A tryptophan sits in a loop of the muconolactone isomerase domain-containing protein from Avibacterium, flanked in sequence by two arginines. The surface considered here includes that loop, strands bearing both hydrophobic and charged side chains, and another loop with two phenylalanines. The binder is a 121-residue nanobody.

Target sequence: MSYFKLTRRLPIFSDVSLVIIDRIAKSEAQAKAYQQTRWRKAGEILTVAPMPERGFAVLIRGELGGFGKTWLYAVTQTEREAQKIAHHTAKAFPFLGVEIMPLNDMRLNSYFLTNETEGDK

Starting nanobody: QVQLVESGGGLVQAGDSLRLSCAASGLTFSRVAMGWFRQAPGREREFVASIYPNGSTDYGTDSVKGRFAISRDNAKNTMYLQMNSLKPEDTAVYYCAAALNPLSIGDADYWGQGTQVTVSS

The predicted pose of the binder on its target:
């Protein structure tokens, strides 16, 4: 994949922070444009990096006005790291579905497209 | 259909307090991130405060954090913004927003029509 990610650090518990995906972009230039325009807390740093070729995706799913919606929430190098993120997320938000899959899973293409074109209500 | 309706705006003096309300319908209120944004004439919309399903809160600037308090009442499907020690620079249209991703208000899916807050010196 040729995507770039914009990430931020999310404190989820007093001693646990997760690096999560804020936006996905088709180019580094688009990712840097997002980095400049995204809303943030005072002092918050958002980071641009290429999507890795190998690893694991963590997806979250919620009920949304009668429709299920899925977000690519994080990417990790190892399944163990992905399992830790999924565990903490599910503990903090028990109403969410949380799923892990290899980053090369073909189903991820539809989630990338959804994240990019999401704007319809 | 999802509706967000703000109320509680008005004309006040510097140093006064106001409480804004946002009544929400058509979504599972307890499972969404809610937030307040504001826009002054000729300026870009800026993030004011957010509240997440787990009760955690974020604020856009240090000056807002010490004076404004966001809260939610899930039983009434209503979010609030308590604004204390108001300053002329707080003058803006205040917008209620909801994000279906419960971990990010930064890309809100639904917006209210706004309520005007005017702070005279």
């Amino acid at each position: 994949m040729s995507y770039f990610k914009l990430t931020r650090r999310l404190p989820i518990f007093s001693d646990v922070s997760l690096v999560i995906i804020d936006r996905i972009a088709k180019s580094e230039a688009q990712a840097k444009a997002y980095q400049q325009t995204r809303w943030r807390k005072a002092g918050e740093i958002l980071t641009v990096a290429p999507m890795p070729e190998r690893g694991f995706a963590v997806l979250i799913r919620g009920e949304l006005g009668g429709f299920g919606k899925t977000w690519l929430y994080a990417v990790t190098q190892t399944e163990r790291e992905a399992q830790k993120i999924a565990h903490h997320t599910a503990k903090a938000f028990p109403f969410l579905g949380v799923e892990i899959m290899p980053l090369n899973d073909m189903r991820l293409n539809s989630y990338f497209l959804t994240n990019e074109t999401e704007g319809d209500k | 259909q999802v509706q967000l309706v703000e109320s509680g705006g008005g004309l006040v003096q510097a140093g006064d307090s106001l409480r804004l309300s946002c009544a929400a319908s058509g979504l599972t209120f307890s499972r969404v991130a809610m937030g307040w944004f504001r826009q002054a004439p000729g300026r870009e919309r800026e993030f004011v405060a957010s509240i997440y399903p787990n009760g955690s809160t974020d604020y856009g600037t240090d000056s807002v954090k010490g004076r404004f308090a966001i809260s939610r009442d899930n039983a009434k499907n209503t979010m609030y913004l308590q604004m204390n020690s108001l300053k002329p620079e707080d003058t803006a249209v205040y917008y209620c927003a909801a994000a279906l991703n419960p971990l990010s208000i930064g890309d809100a899916d639904y917006w209210g029509q706004g309520t005007q807050v005017t702070v005279s010196s």

Residues are numbered sequentially along each chain, without an antibody numbering scheme. All structures and changes in binding described here are computed, and none has been checked by experiment.

In the starting model, the binder's CDR3 lays Leu100, Asn101, Pro102 and Leu103 across a largely hydrophobic patch that includes target Leu10, Trp71, Phe93 and Phe95. Framework Phe47 meets the target's loop tryptophan, Trp39. Binder Asp58, Asp107 and Asp109 form salt bridges with target Lys41, Arg23 and Lys69, respectively. Each variant is made from the running best, initially this design, and compared with it.

The first variant combines Arg31Tyr in CDR1 with Pro102Asn in CDR3 and is predicted to bind far more weakly. Both original residues rest against target Phe95, and the proline also meets Leu96. The variant cannot be placed reliably, so its contacts are unknown, but a polar amide may be a poor substitute for a rigid, nonpolar ring here.

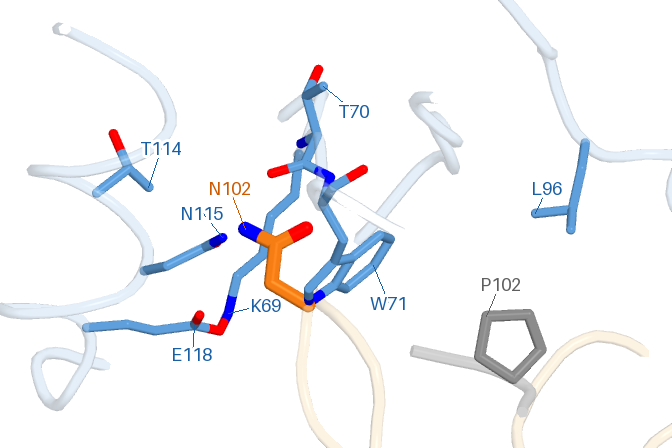
Pro102Asn is overlaid on the earlier pose near target Trp71 and Leu96, with the old side chain gray, the new one orange and target residues blue. These views use one predicted model apiece and draw its polar contacts as dashes; the text counts only contacts that most of the models share.

Asp58Gln in CDR2, together with Pro102His and Asp107Gln in CDR3, scores far below the starting design. The aspartates pair with target Lys41 and Arg23, and neutral glutamine cannot form such salt bridges. No dependable model emerges to separate the loss of charge from the loss of the proline.

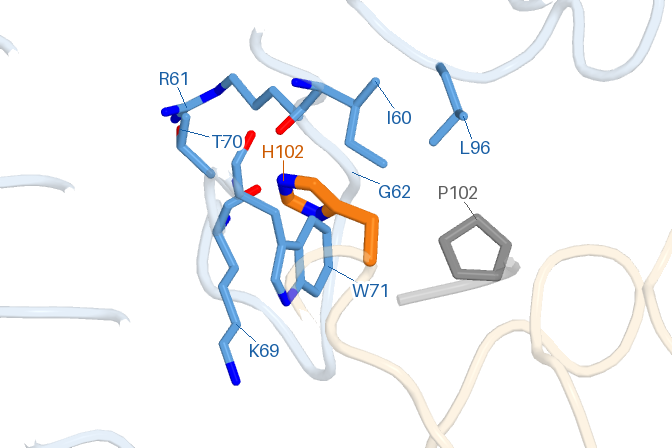
Pro102His is laid onto the earlier pose beside target Ile60, Trp71 and Leu96.

With Arg31Leu and the CDR2 mutation Asn54Phe, predicted affinity decreases. The original side chains lie against target Phe95 and Phe93, respectively, while the positions of their replacements are uncertain. Extra hydrophobicity beside these aromatic rings is apparently not enough to improve the fit.

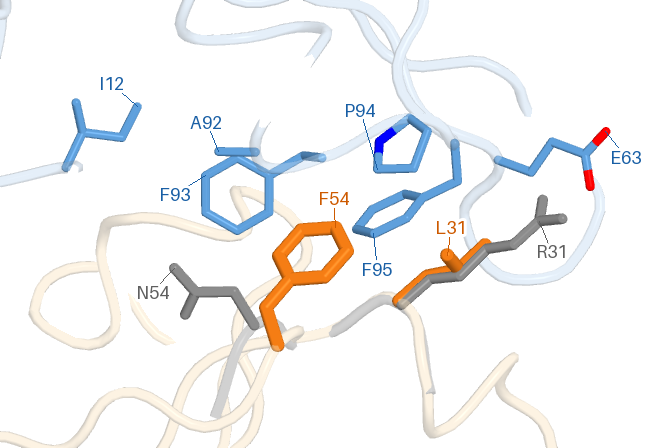
Asn54Phe and Arg31Leu appear on the earlier pose near target Phe93 and Phe95.

Combining Arg31Gln, Asn54Leu and Leu100Asn is predicted to weaken binding. Besides altering the same two contacts, this removes a leucine that lies against target Leu64, Lys69 and Trp71. The shorter, polar asparagine may cover that surface less well, although the modelled complex is too doubtful to tell.

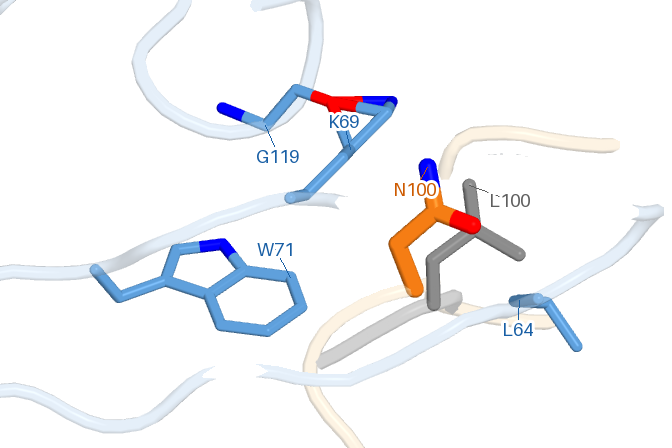
Leu100Asn is shown with target Leu64, Lys69 and Trp71.

Arg31Trp with Asn101Tyr is predicted to be highly damaging. Binder Arg31 contacts target Phe95, and binder Asn101 contacts target Trp71. Two bulky rings might crowd these sites, but no trustworthy arrangement is found for them. The starting design remains the running best.

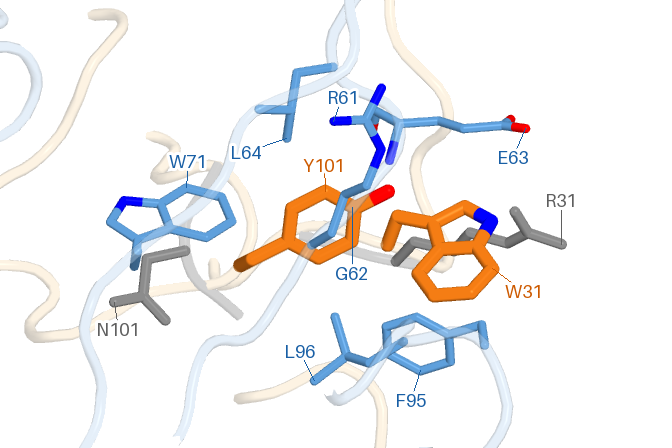
Asn101Tyr and Arg31Trp are superimposed on the earlier pose near target Trp71 and Phe95.

Ser56Val in CDR2 with Ser104Met in CDR3 is predicted to strengthen binding. Ser56 has no consistent partner, whereas valine grazes target Pro11, Ile12 and Phe13. Ser104 only brushes target Asp22, whereas the longer, flexible methionine settles against it. Added packing plausibly explains the gain, though neither mutation is tested alone. Both are carried forward.

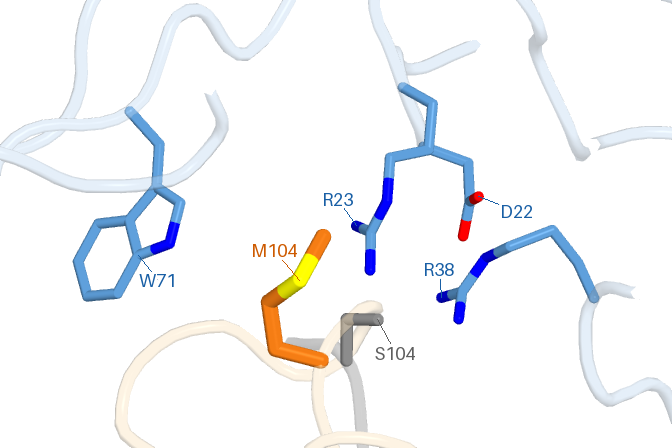
Ser104Met is shown among target Asp22, Arg23, Arg38 and Trp71.

The next variant carries Val56Ala with the CDR3 mutations Leu103Phe and Gly106Tyr, and it is predicted to bind far more tightly. Alanine gives up the valine's light contacts. In the running best, Leu103 meets target Leu10 and Ile20, whereas phenylalanine reaches Leu10, Ile60, Tyr73, Thr89, Phe93 and Leu96, suggesting that its ring fills a hydrophobic pocket more completely. Gly106 hardly reaches target Trp39. Tyrosine lies against target Arg8, Trp39 and Arg40, and forms hydrogen bonds to the backbone of target Lys41 and, through its own backbone, to target Arg38.

The nanobody also shifts. Framework Arg45 gains packing and a backbone hydrogen bond with target Trp39, and framework Phe47 gains contact with target Arg40. Binder Tyr52, Gly60 and Leu100 lose their respective contacts with target Phe93, Ala42 and Glu63. The two new rings are likely contributors, but the result belongs to all three mutations, which pass into the running best.

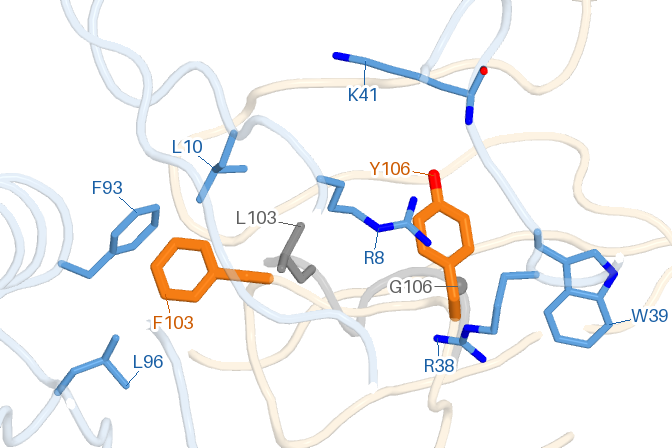
Leu103Phe and Gly106Tyr are shown with target Arg8, Leu10, Trp39 and Phe93.

Predicted affinity falls sharply with Leu27Phe in CDR1 and Asn101Asp. Leu27 has no lasting contact with the target, while Asn101 rests on target Trp71. The variant's placement is unresolved. A charge beside that ring could be costly to bury, or the phenylalanine could disturb CDR1.

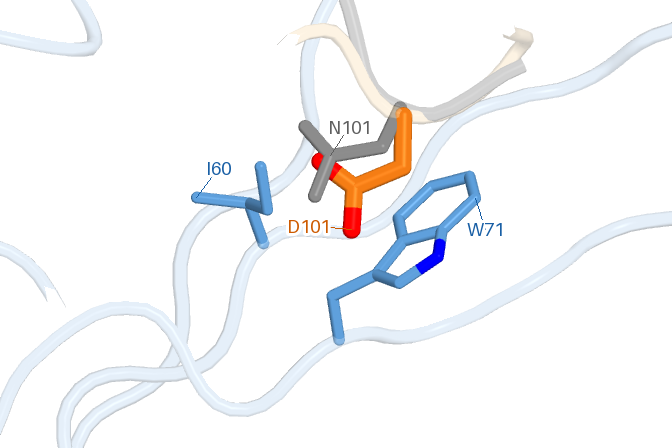
Asn101Asp is drawn on the earlier pose with target Ile60 and Trp71.

Ala56Ile with Met104Tyr scores far below the running best. Isoleucine reaches target Pro11 and Ile12, which alanine does not. Methionine lies against target Arg8 and Asp22, whereas tyrosine keeps Asp22, exchanges Arg8 for Leu10 and Ile20, and hydrogen-bonds to the backbone of Ile21. These seemingly useful contacts do not explain the loss.

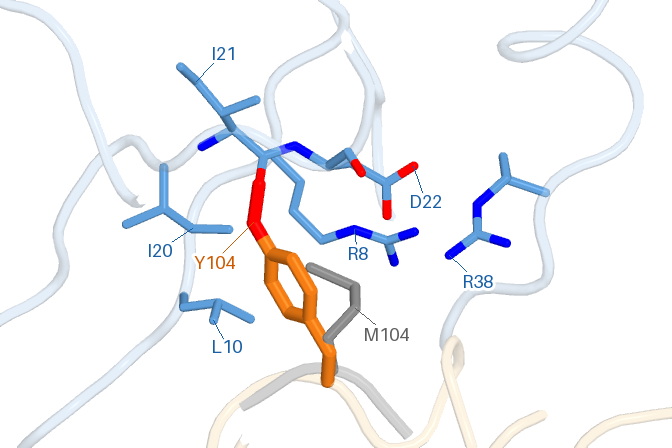
Met104Tyr is shown near target Arg8, Leu10, Ile20, Ile21 and Asp22.

Pro102Phe and Tyr106Glu together are predicted to weaken binding greatly. They remove the proline against target Phe95 and Leu96 and the ring against target Trp39. Glutamate might seem suited to the nearby arginines, but it cannot reproduce tyrosine's broad, flat surface, and the pair yields no convincing complex.

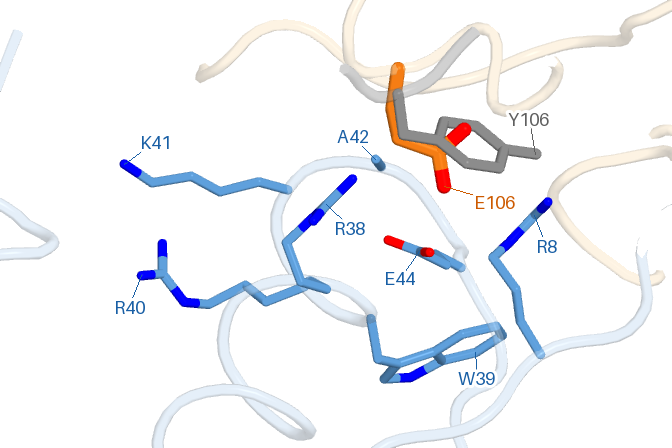
Tyr106Glu is shown beside target Arg8, Arg38, Trp39 and Arg40.

A variant with Asn101Ser and Asp109Phe, both in CDR3, is expected to bind much more weakly. Serine offers target Trp71 less surface than asparagine does, and phenylalanine cannot keep the salt bridge to target Lys69. Either could matter, and the new geometry remains uncertain.

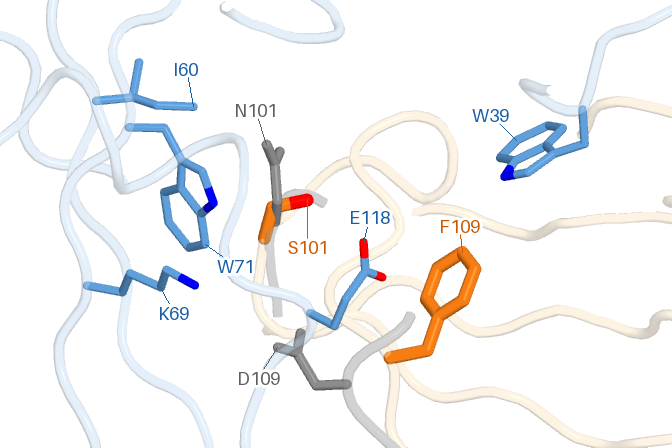
Asn101Ser and Asp109Phe are shown with target Lys69 and Trp71.

Val32Ile in CDR1, joined by Met104Tyr and Asp107Tyr, is predicted to be very damaging. Val32 only skims target Leu64, and Met104 meets target Arg8 and Asp22. Asp107 now bridges both Arg23 and Arg38 of the target, so losing its charge is a plausible cost, though there is no reliable structure to support this.

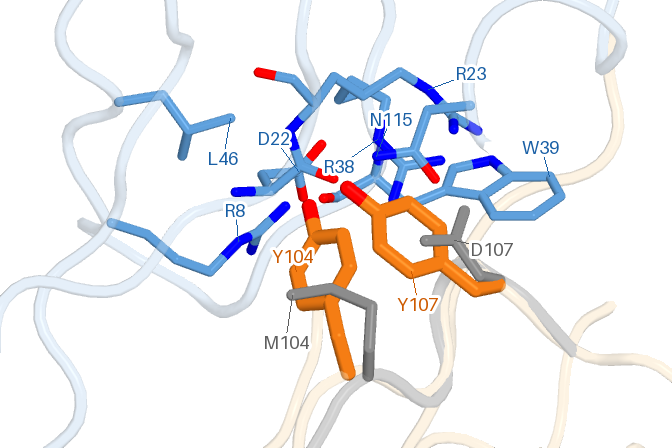
Asp107Tyr and Met104Tyr are overlaid on the earlier pose near target Asp22, Arg23 and Arg38.

When Pro53Tyr in CDR2 accompanies Asp58Gln and Asp107Trp, predicted affinity decreases steeply. The proline sits against target Phe93 and Phe95, and the aspartates pair with target Lys41, Arg23 and Arg38. How the variant would dock is unclear, but its replacements cannot balance those positive charges.

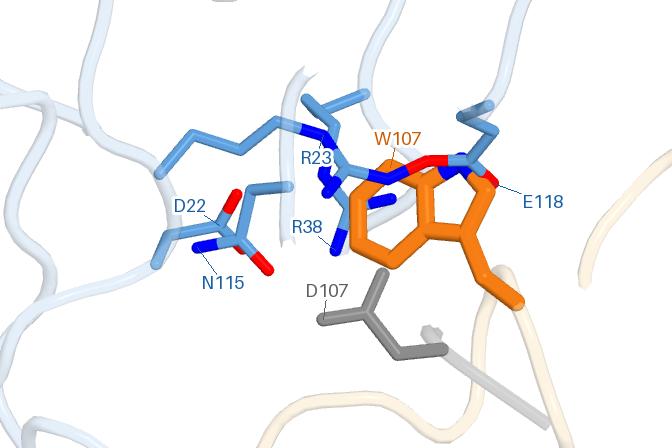
Asp107Trp is placed on the earlier pose beside target Arg23 and Arg38.

Leu100Phe with Asp107Tyr scores far below the running best. Phenylalanine keeps the hydrophobic character of the leucine that meets target Leu64 and Trp71, but changes its shape, while tyrosine forfeits the arginine salt bridges. With no settled model, the cause remains open.

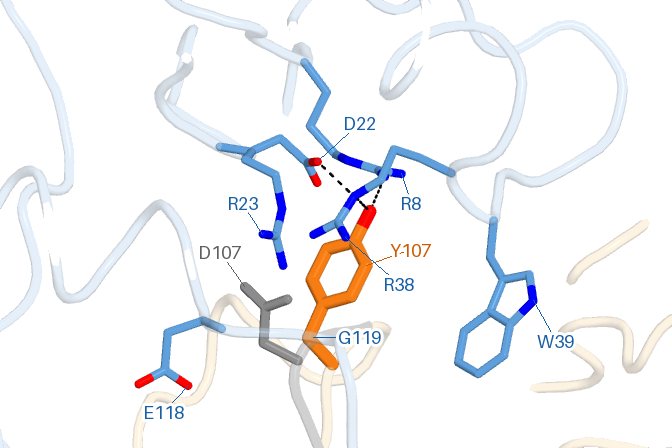
Asp107Tyr is shown among target Asp22, Arg23, Arg38 and Trp39.

Pro53Trp and Phe103Asp are predicted to weaken binding severely. Both original residues touch target Phe93, and Phe103 occupies the hydrophobic pocket. The variant has no well-defined placement, but burying a carboxylate there would probably be costly, and tryptophan may not fit the proline's space.

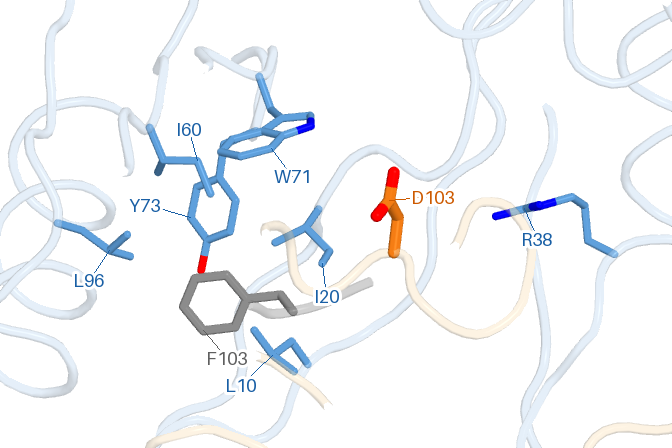
Phe103Asp is laid onto the earlier pose among target Leu10, Ile60, Tyr73 and Leu96.

With Tyr106Trp and Tyr110Leu in CDR3, the nanobody is predicted to bind far more weakly. Tryptophan retains target Arg8 and Trp39 and gains a hydrogen bond to Asp22, but loses the packing with Arg40 and the hydrogen bonds to Arg38 and Lys41. Leu110 grazes target Leu64, whereas Tyr110 has no regular partner. Framework Arg45 also loses its hydrogen bond to target Trp39, and framework Phe47 parts from target Arg40 and Lys41. The larger ring may unsettle the fit along this loop, although its effect is not isolated.

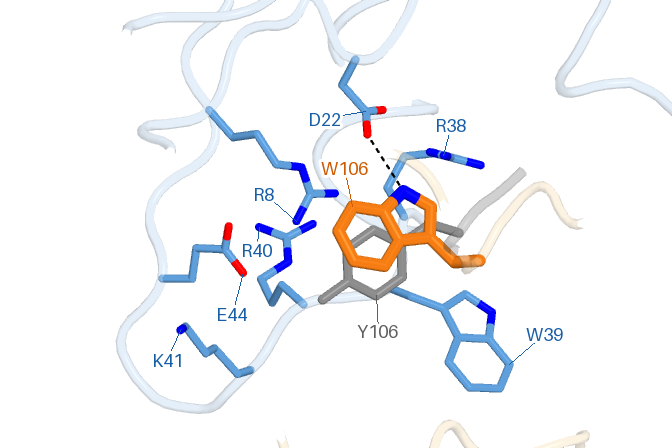
Tyr106Trp is shown with target Arg8, Asp22, Trp39 and Lys41.

The best design overall carries Ser56Ala, Leu103Phe, Ser104Met and Gly106Tyr, and it is predicted to bind far more tightly than the starting nanobody, with a confidently modelled interface.

Final nanobody: QVQLVESGGGLVQAGDSLRLSCAASGLTFSRVAMGWFRQAPGREREFVASIYPNGATDYGTDSVKGRFAISRDNAKNTMYLQMNSLKPEDTAVYYCAAALNPFMIYDADYWGQGTQVTVSS

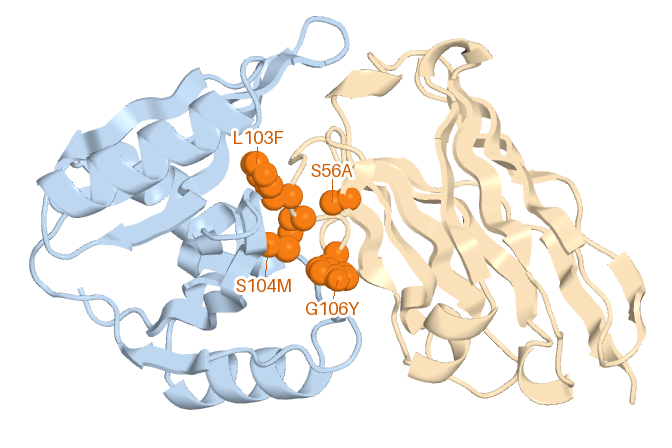
The whole complex shows the target in pale blue, the binder in pale orange and the side chains that differ from the start as orange spheres.

The predictions favor a binder whose CDR3 matches both the shape and the charge of this site. They point to phenylalanine at 103 for the pocket around target Leu10, Ile60 and Tyr73, flexible methionine at 104 beside target Arg8 and Asp22, and tyrosine at 106 to pack and hydrogen-bond along the Trp39 loop. Framework Phe37, Arg45, Phe47 and Trp111 gather around that tryptophan. Binder Leu100 and Asn101 cover target Trp71, compact prolines at 53 and 102 meet the target's phenylalanine loop, and aspartates at 58, 107 and 109 answer its lysines and arginines.

Because every variant combines mutations, these preferences are inferences. Within that limit, the predictions favor keeping the salt bridges and prolines, keeping new charges off the hydrophobic patch, and avoiding extra bulk at binder positions 101, 104 and 106, even where a larger side chain offers new contacts.